Substitutions in a minibinder against a MazG-like domain protein

The target is an NTP pyrophosphohydrolase MazG-like domain-containing protein from Hyphomicrobiales.

Target sequence: MATITELTERVEQVSALYAERCDIRRDADWYLLKLQEEAGELVAEHLRSSGRGRVGERPEAALRAALEDEAADLLAQVLLFCRHNQIDVEAALERKWFAHLKRLDIAR

Starting binder sequence: SYSFELNLSRETARQLRDFYSVGYRAVSELAKNPDNSDKTARADGEKLSLAEYLDYMRSFIDYLRRQLQ

This is the structural model for those sequences.
Amino acid sequence: MATITELTERVEQVSALYAERCDIRRDADWYLLKLQEEAGELVAEHLRSSGRGRVGERPEAALRAALEDEAADLLAQVLLFCRHNQIDVEAALERKWFAHLKRLDIAR
Amino acid sequence: SYSFELNLSRETARQLRDFYSVGYRAVSELAKNPDNSDKTARADGEKLSLAEYLDYMRSFIDYLRRQLQ
């Protein structure tokens, strides 16, 4: 099972290679733009796959694959954003989310 | 120029409008910086300049506003 750190390192390797090949400056504004872009693309694919958007003549398997691709794209950009801003994602999740798991155990 | 045909609940349309309105303001700020003039973003399978992307976002927001009428 891959850790957040391991996933981030692998995504960074791909992103850095792509940026070099395409002459992309990955500055702070680029990450912000990519977050907006990928969130929008995921929303669009979800609407298509749920029958609430224009699907054209694409088969259902292709719609599913596109949805999965956009979900991966958004996650990758979140990991890159956190890396660029030196955010410890696991610590933030512990503090903001996982702490509630202990409360649920106590309440039982 | 953009055409949207969605079957959305009012609550979902309201949430999407709010989400895109926040994003539109953020991208508008990026567009004011000339260092960003060569940046692009994908929408509906097309690679768009920032100006084109803002136009796309505004079109979708306007569509959502009409659905909430």

All structures and binding effects described here are computed predictions, not measurements.

1. Leu8Thr/Arg42Tyr. Predicted binding is weaker than for the template (the best design so far, here the starting binder). Thr8 gains a hydrogen bond to target Arg52. Tyr42 keeps the backbone hydrogen bond and packing with target Glu37, but lacks arginine's salt bridges to Glu37, Glu38, Glu41, Glu70 and Asp73. Removing a positive charge beside this acidic patch may outweigh the new bond.

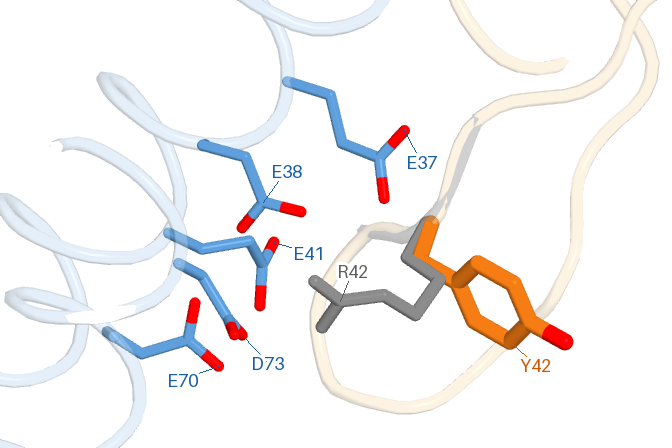
Arg42Tyr beside target Glu37, Glu38, Glu41, Glu70 and Asp73, with the old side chain gray, the new one orange and target residues blue. The close-ups each come from a single predicted structure, whose polar contacts are dashed; a bond that most other predictions lack is treated as absent in the text.

2. Arg17Phe/Lys39Arg/Arg42Thr is expected to be a weaker binder. Position 17 makes no steady contact with either side chain. Arg39 keeps the salt bridge to target Asp27 and adds a hydrogen bond to the Arg25 backbone, but stops packing against Asp29 and Leu33. Thr42 hydrogen-bonds to target Glu37 without replacing the salt bridges. Either loss could contribute.

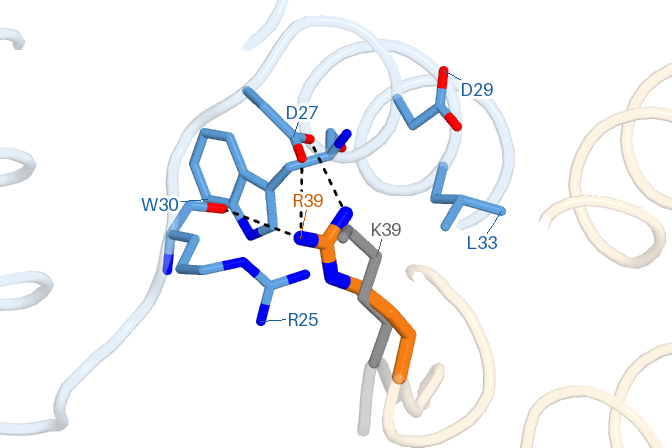
Lys39Arg with target Arg25, Asp27, Asp29, Trp30 and Leu33.

3. Tyr20Val/Ala43Lys/Leu50Phe is expected to hurt binding. Val20 gives up tyrosine's marginal contact with target Gln36 and Gly40, and Lys43 brings a potentially repulsive charge near target Arg48. Phe50 still packs against target Leu33, but binder Ala41 no longer does. The cost cannot be assigned to one substitution.

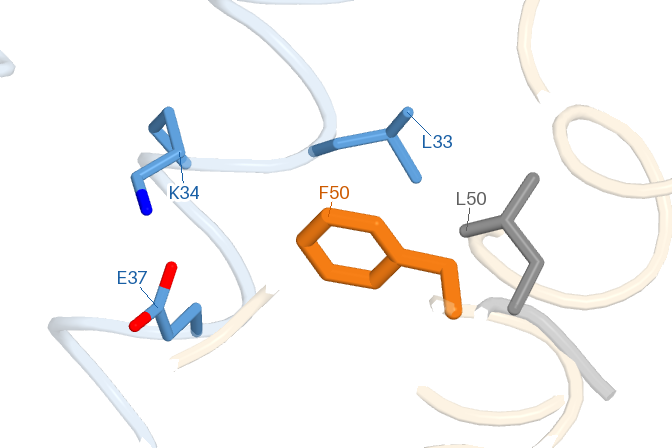
Leu50Phe with target Leu33, Lys34 and Glu37.

4. With Tyr20Leu/Leu30Tyr/Asp38Ser, predicted binding is much weaker, and the variant cannot be placed reliably on the target. In the template, Leu30 rests against target Asp29, Leu32 and Leu33, while Asp38 pairs with target Arg25. Tyrosine may be too bulky for the first site, and serine cannot form the salt bridge.

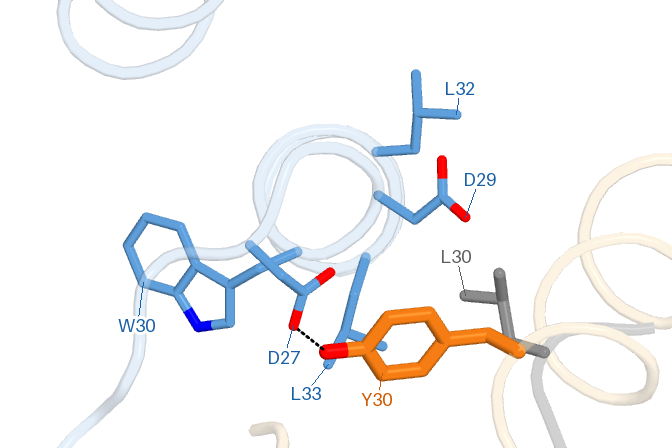
Leu30Tyr with target Asp29, Trp30, Leu32 and Leu33.

5. Leu6Tyr/Met57Ser is expected to hurt considerably. Tyr6 lies against target Gly53, whereas leucine contacted Leu47. Ser57, in the binder's second helix, loses methionine's packing against target Gln36, and binder Ala41 loses its contact with Leu33. A small polar residue at 57 may also support the binder's fold less well.

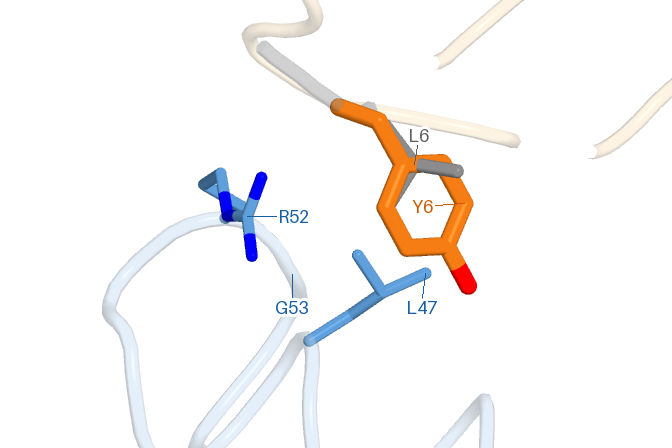
Leu6Tyr with target Leu47, Arg52 and Gly53.

6. Glu5Ala/Leu50Lys gives a much weaker predicted binder, with no dependable bound arrangement. Glu5 only grazes the target's Arg52–Arg54 loop in the template, whereas Leu50 packs against target Leu33. A charge at that hydrophobic contact is the likelier cause, although it is not tested alone.

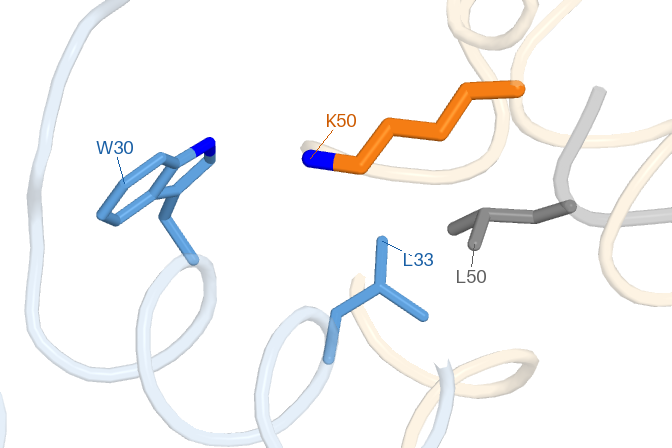
Leu50Lys near target Trp30 and Leu33, with the variant laid onto the template's pose.

7. Ser3Thr/Ala41Leu is expected to help, and this variant becomes the template. Thr3 makes no steady contact. Leu41, on the binder's first strand, meets target Leu33 and Glu37 as alanine did, and its larger nonpolar side chain plausibly fills the space better. Binder Asn33 gains a hydrogen bond to target Asp29, while binder Lys39 stops packing there and Thr40 loses its backbone hydrogen bond to target Lys34.

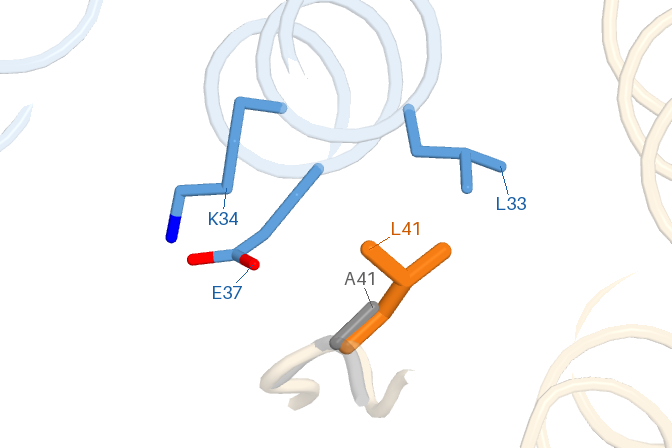
Ala41Leu with target Leu33, Lys34 and Glu37.

8. For Leu8Lys/Leu30Phe/Leu41Val, predicted binding is far weaker, and the binding mode is uncertain. Leu8 is peripheral, but Leu30 and Leu41 both contact target Leu33 in the template. As in variant 4, an aromatic ring at 30 may crowd the site, and the shorter valine may also fit poorly at 41.

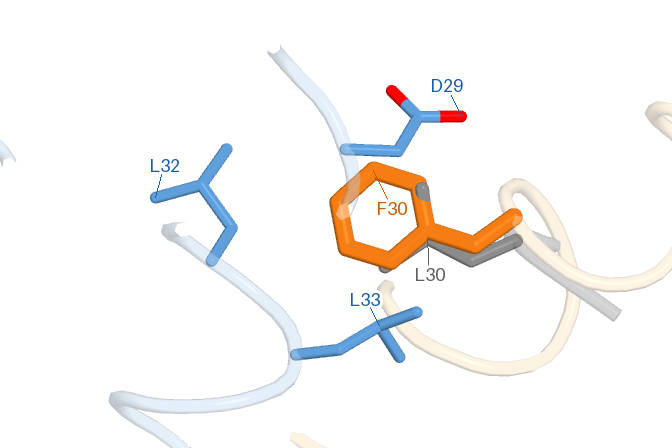
Leu30Phe with target Asp29, Leu32 and Leu33.

9. Tyr20Trp alone yields a weaker predicted binder. Tyrosine, in the binder's first helix, only brushes target Gly40 and Val43, whereas tryptophan packs against Gly40. The added contact does not explain the decline.

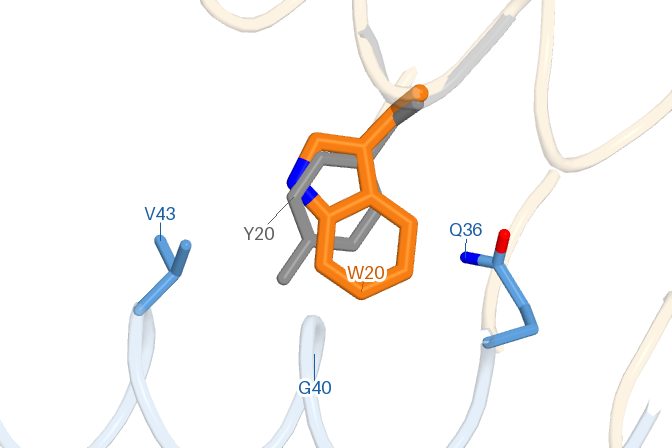
Tyr20Trp with target Gln36, Gly40 and Val43.

10. Gly23Arg makes predicted binding stronger and is carried forward. Glycine, also in the first helix, scarcely reaches target Gln36. Arginine packs against that residue and hydrogen-bonds to both its side chain and its backbone. Its length and hydrogen-bond donors probably account for the gain, and replacing glycine may also steady the helix.

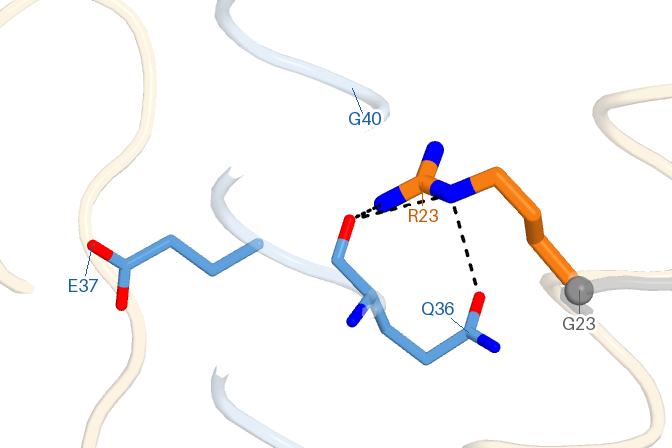
Gly23Arg with target Gln36, Glu37 and Gly40.

11. Thr12Glu/Tyr20Trp/Arg42Lys is expected to be a stronger binder and becomes the template. Glu12 turns a glancing contact with target Arg52 into packing and a salt bridge. Trp20 now covers target Val43 as well as Gly40, so its effect may depend on context, including Arg23. Lys42 retains the backbone hydrogen bond and packing with target Glu37 but loses the salt bridges, which therefore appear dispensable here. The individual contributions are unresolved.

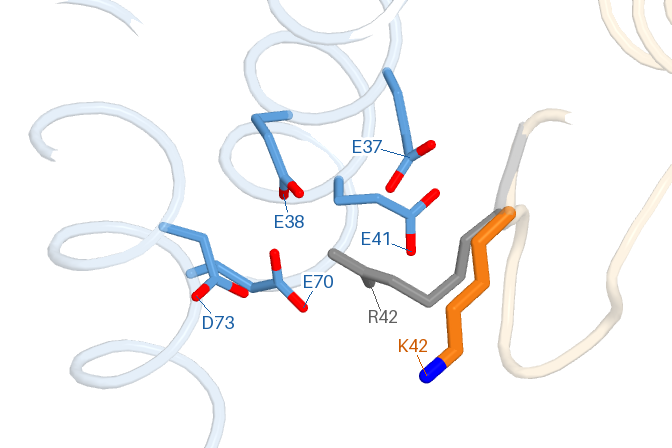
Arg42Lys with target Glu37, Glu38, Glu41, Glu70 and Asp73.

12. Arg23Glu/Asn33Asp is expected to hurt greatly. Glu23 still lies against target Gln36 but forms none of arginine's hydrogen bonds. In the binder's loop, Asp33 replaces a hydrogen bond to target Asp29 with a close approach of like charges. Both changes plausibly matter, and packing of Glu12 on target Arg52 and of Trp20 on Val43 is lost too.

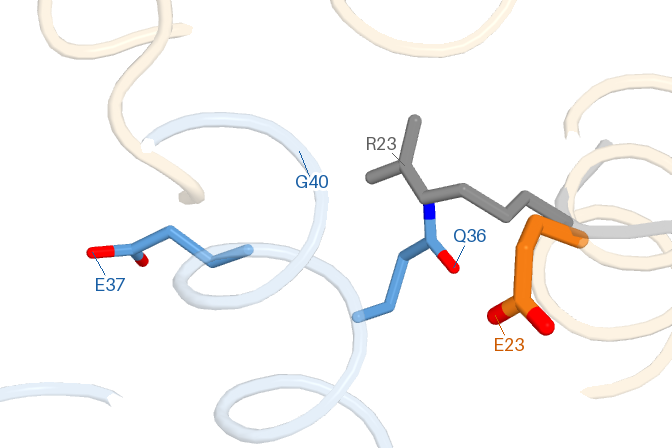
Arg23Glu with target Gln36, Glu37 and Gly40.

13. Lys47Arg leaves predicted binding essentially unchanged and is not kept. Lysine, on the binder's second strand, has no steady contact. Arginine forms a salt bridge with target Glu37 but also approaches target Lys34, so attraction and repulsion may cancel.

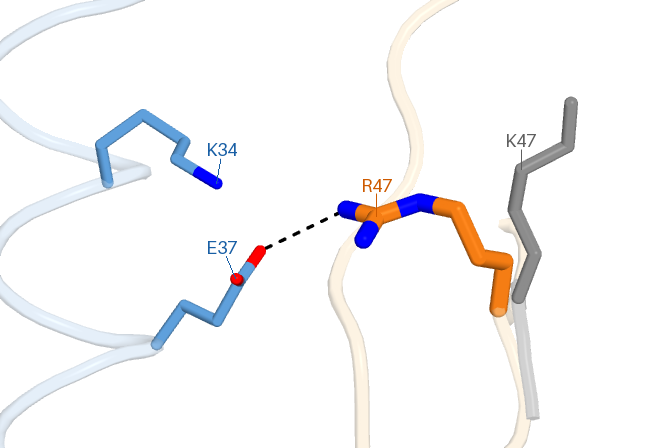
Lys47Arg with target Lys34 and Glu37.

14. Val22Ala is expected to be neutral, and the template stands. Although it adjoins Arg23 in the binder, position 22 makes no lasting target contact with either side chain.

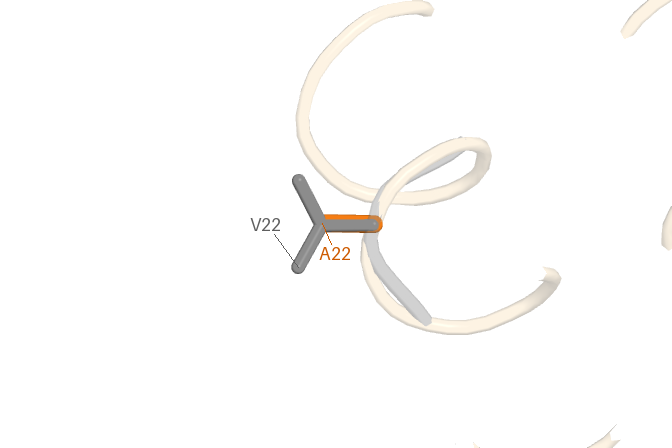
Val22Ala, with no target residue close enough to be drawn.

15. With Ala43Val/Tyr63Glu, predicted binding stays about the same, and neither is retained. Valine, like alanine, only skims target Glu41, and position 63 in the second helix remains out of steady contact.

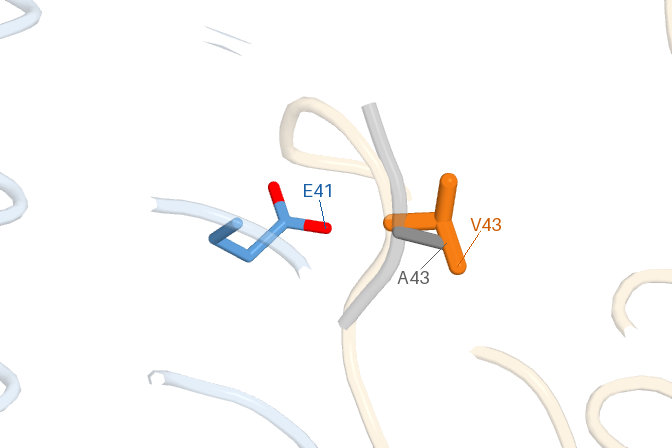
Ala43Val beside target Glu41.

16. Val22Ala/Leu68Ile is expected to bind about as well as the template, which stays in place. Neither position engages the target. Binder Arg23 loses its hydrogen bond to the target Gln36 side chain but keeps the one to the backbone, which may be sufficient alongside its packing.

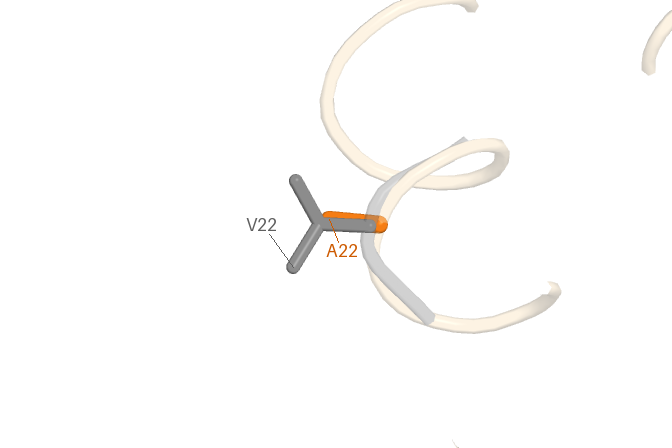
Val22Ala, shown without target residues because none is near enough.

17. Val27Ile/Lys42Tyr/Asp44Leu is expected to be a much weaker binder. Ile27 adds packing against target Leu33, but Tyr42 loses packing against Glu37 and Leu44 cannot keep aspartate's salt bridge to Arg48. Binder Lys39 also loses contact with target Trp30. The backbone hydrogen bonds from 42 and 44 to target Glu37 and Glu41 survive, suggesting that they cannot compensate for the side-chain changes.

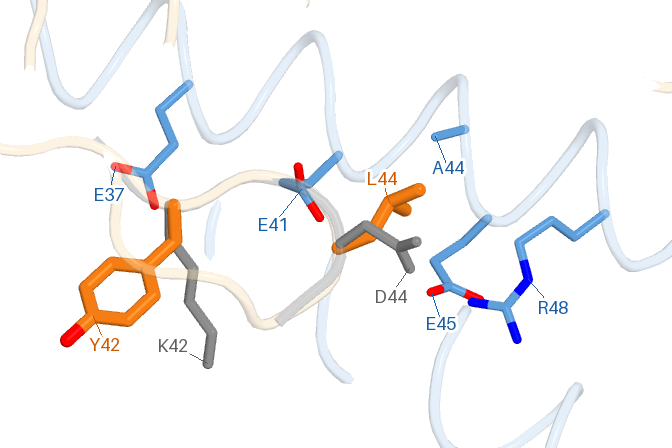
Asp44Leu and Lys42Tyr with target Glu37, Glu41, Ala44, Glu45 and Arg48.

18. Gln67Leu has little effect on predicted binding and is not adopted. Near the binder's C terminus, neither the polar nor the nonpolar side chain makes steady contact with the target.

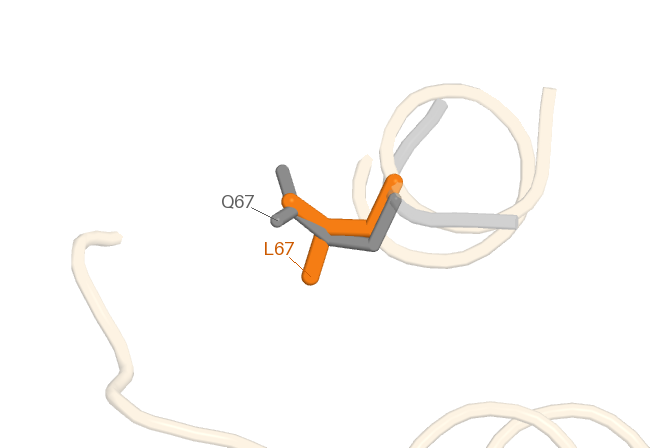
Gln67Leu, with no target residue within drawing range.

19. Under Arg23Gln/Lys42His, predicted binding becomes much weaker. Gln23 keeps the packing and side-chain hydrogen bond with target Gln36 but loses the bond to its backbone. His42 keeps its backbone hydrogen bond to target Glu37 without packing against it, and Trp20 loses contact with target Val43. Both substitutions remove positive charge near an acidic helix, which may add to the cost.

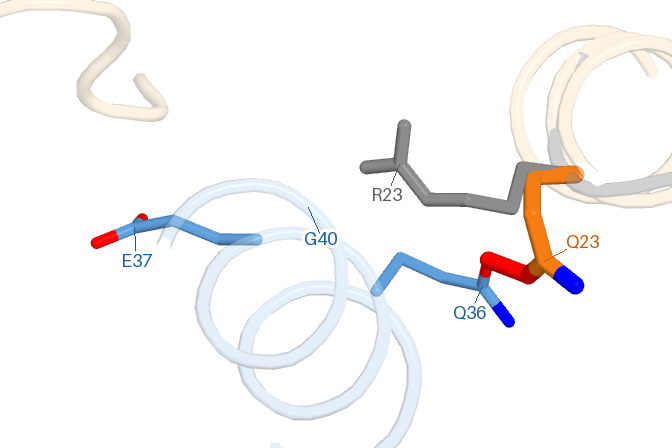
Arg23Gln with target Gln36, Glu37 and Gly40.

The best design overall is variant 11, carrying Ser3Thr/Thr12Glu/Tyr20Trp/Gly23Arg/Ala41Leu/Arg42Lys. Its predicted binding is much stronger than that of the starting binder, and its interface is modelled with confidence.

Final binder sequence: SYTFELNLSREEARQLRDFWSVRYRAVSELAKNPDNSDKTLKADGEKLSLAEYLDYMRSFIDYLRRQLQ

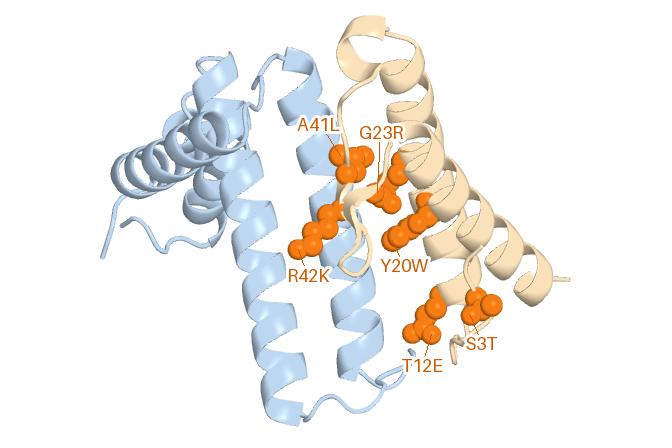
The final complex, with the target pale blue, the binder pale orange and side chains that differ from the start as orange spheres.

The predictions favor leucines at binder positions 30, 41 and 50 around target Leu33, and arginine at 23 reaching the backbone of target Gln36, where Val27 also packs. Arg23 is the only gain isolated by a single substitution, so the other preferences are less certain. Position 42 appears to suit a long, positive side chain against target Glu37. Trp20 covers target Gly40 and Val43 in the final design, but is expected to hurt when introduced alone into an earlier template.

Around this center, the predictions favor complementary polar groups: binder Glu12, Asp38 and Asp44 opposite target Arg52, Arg25 and Arg48, binder Lys39 opposite Asp27, and binder Asn33 and Asn36 donating hydrogen bonds to Asp29. They argue against aromatic residues at 30, lysine at 50, serine at 57, loss of positive charge at 23 or 42, loss of the acids at 38 or 44, and like charges placed beside target Asp29 or Arg48. The changes tried at binder positions 22, 63, 67 and 68 are expected to make little difference.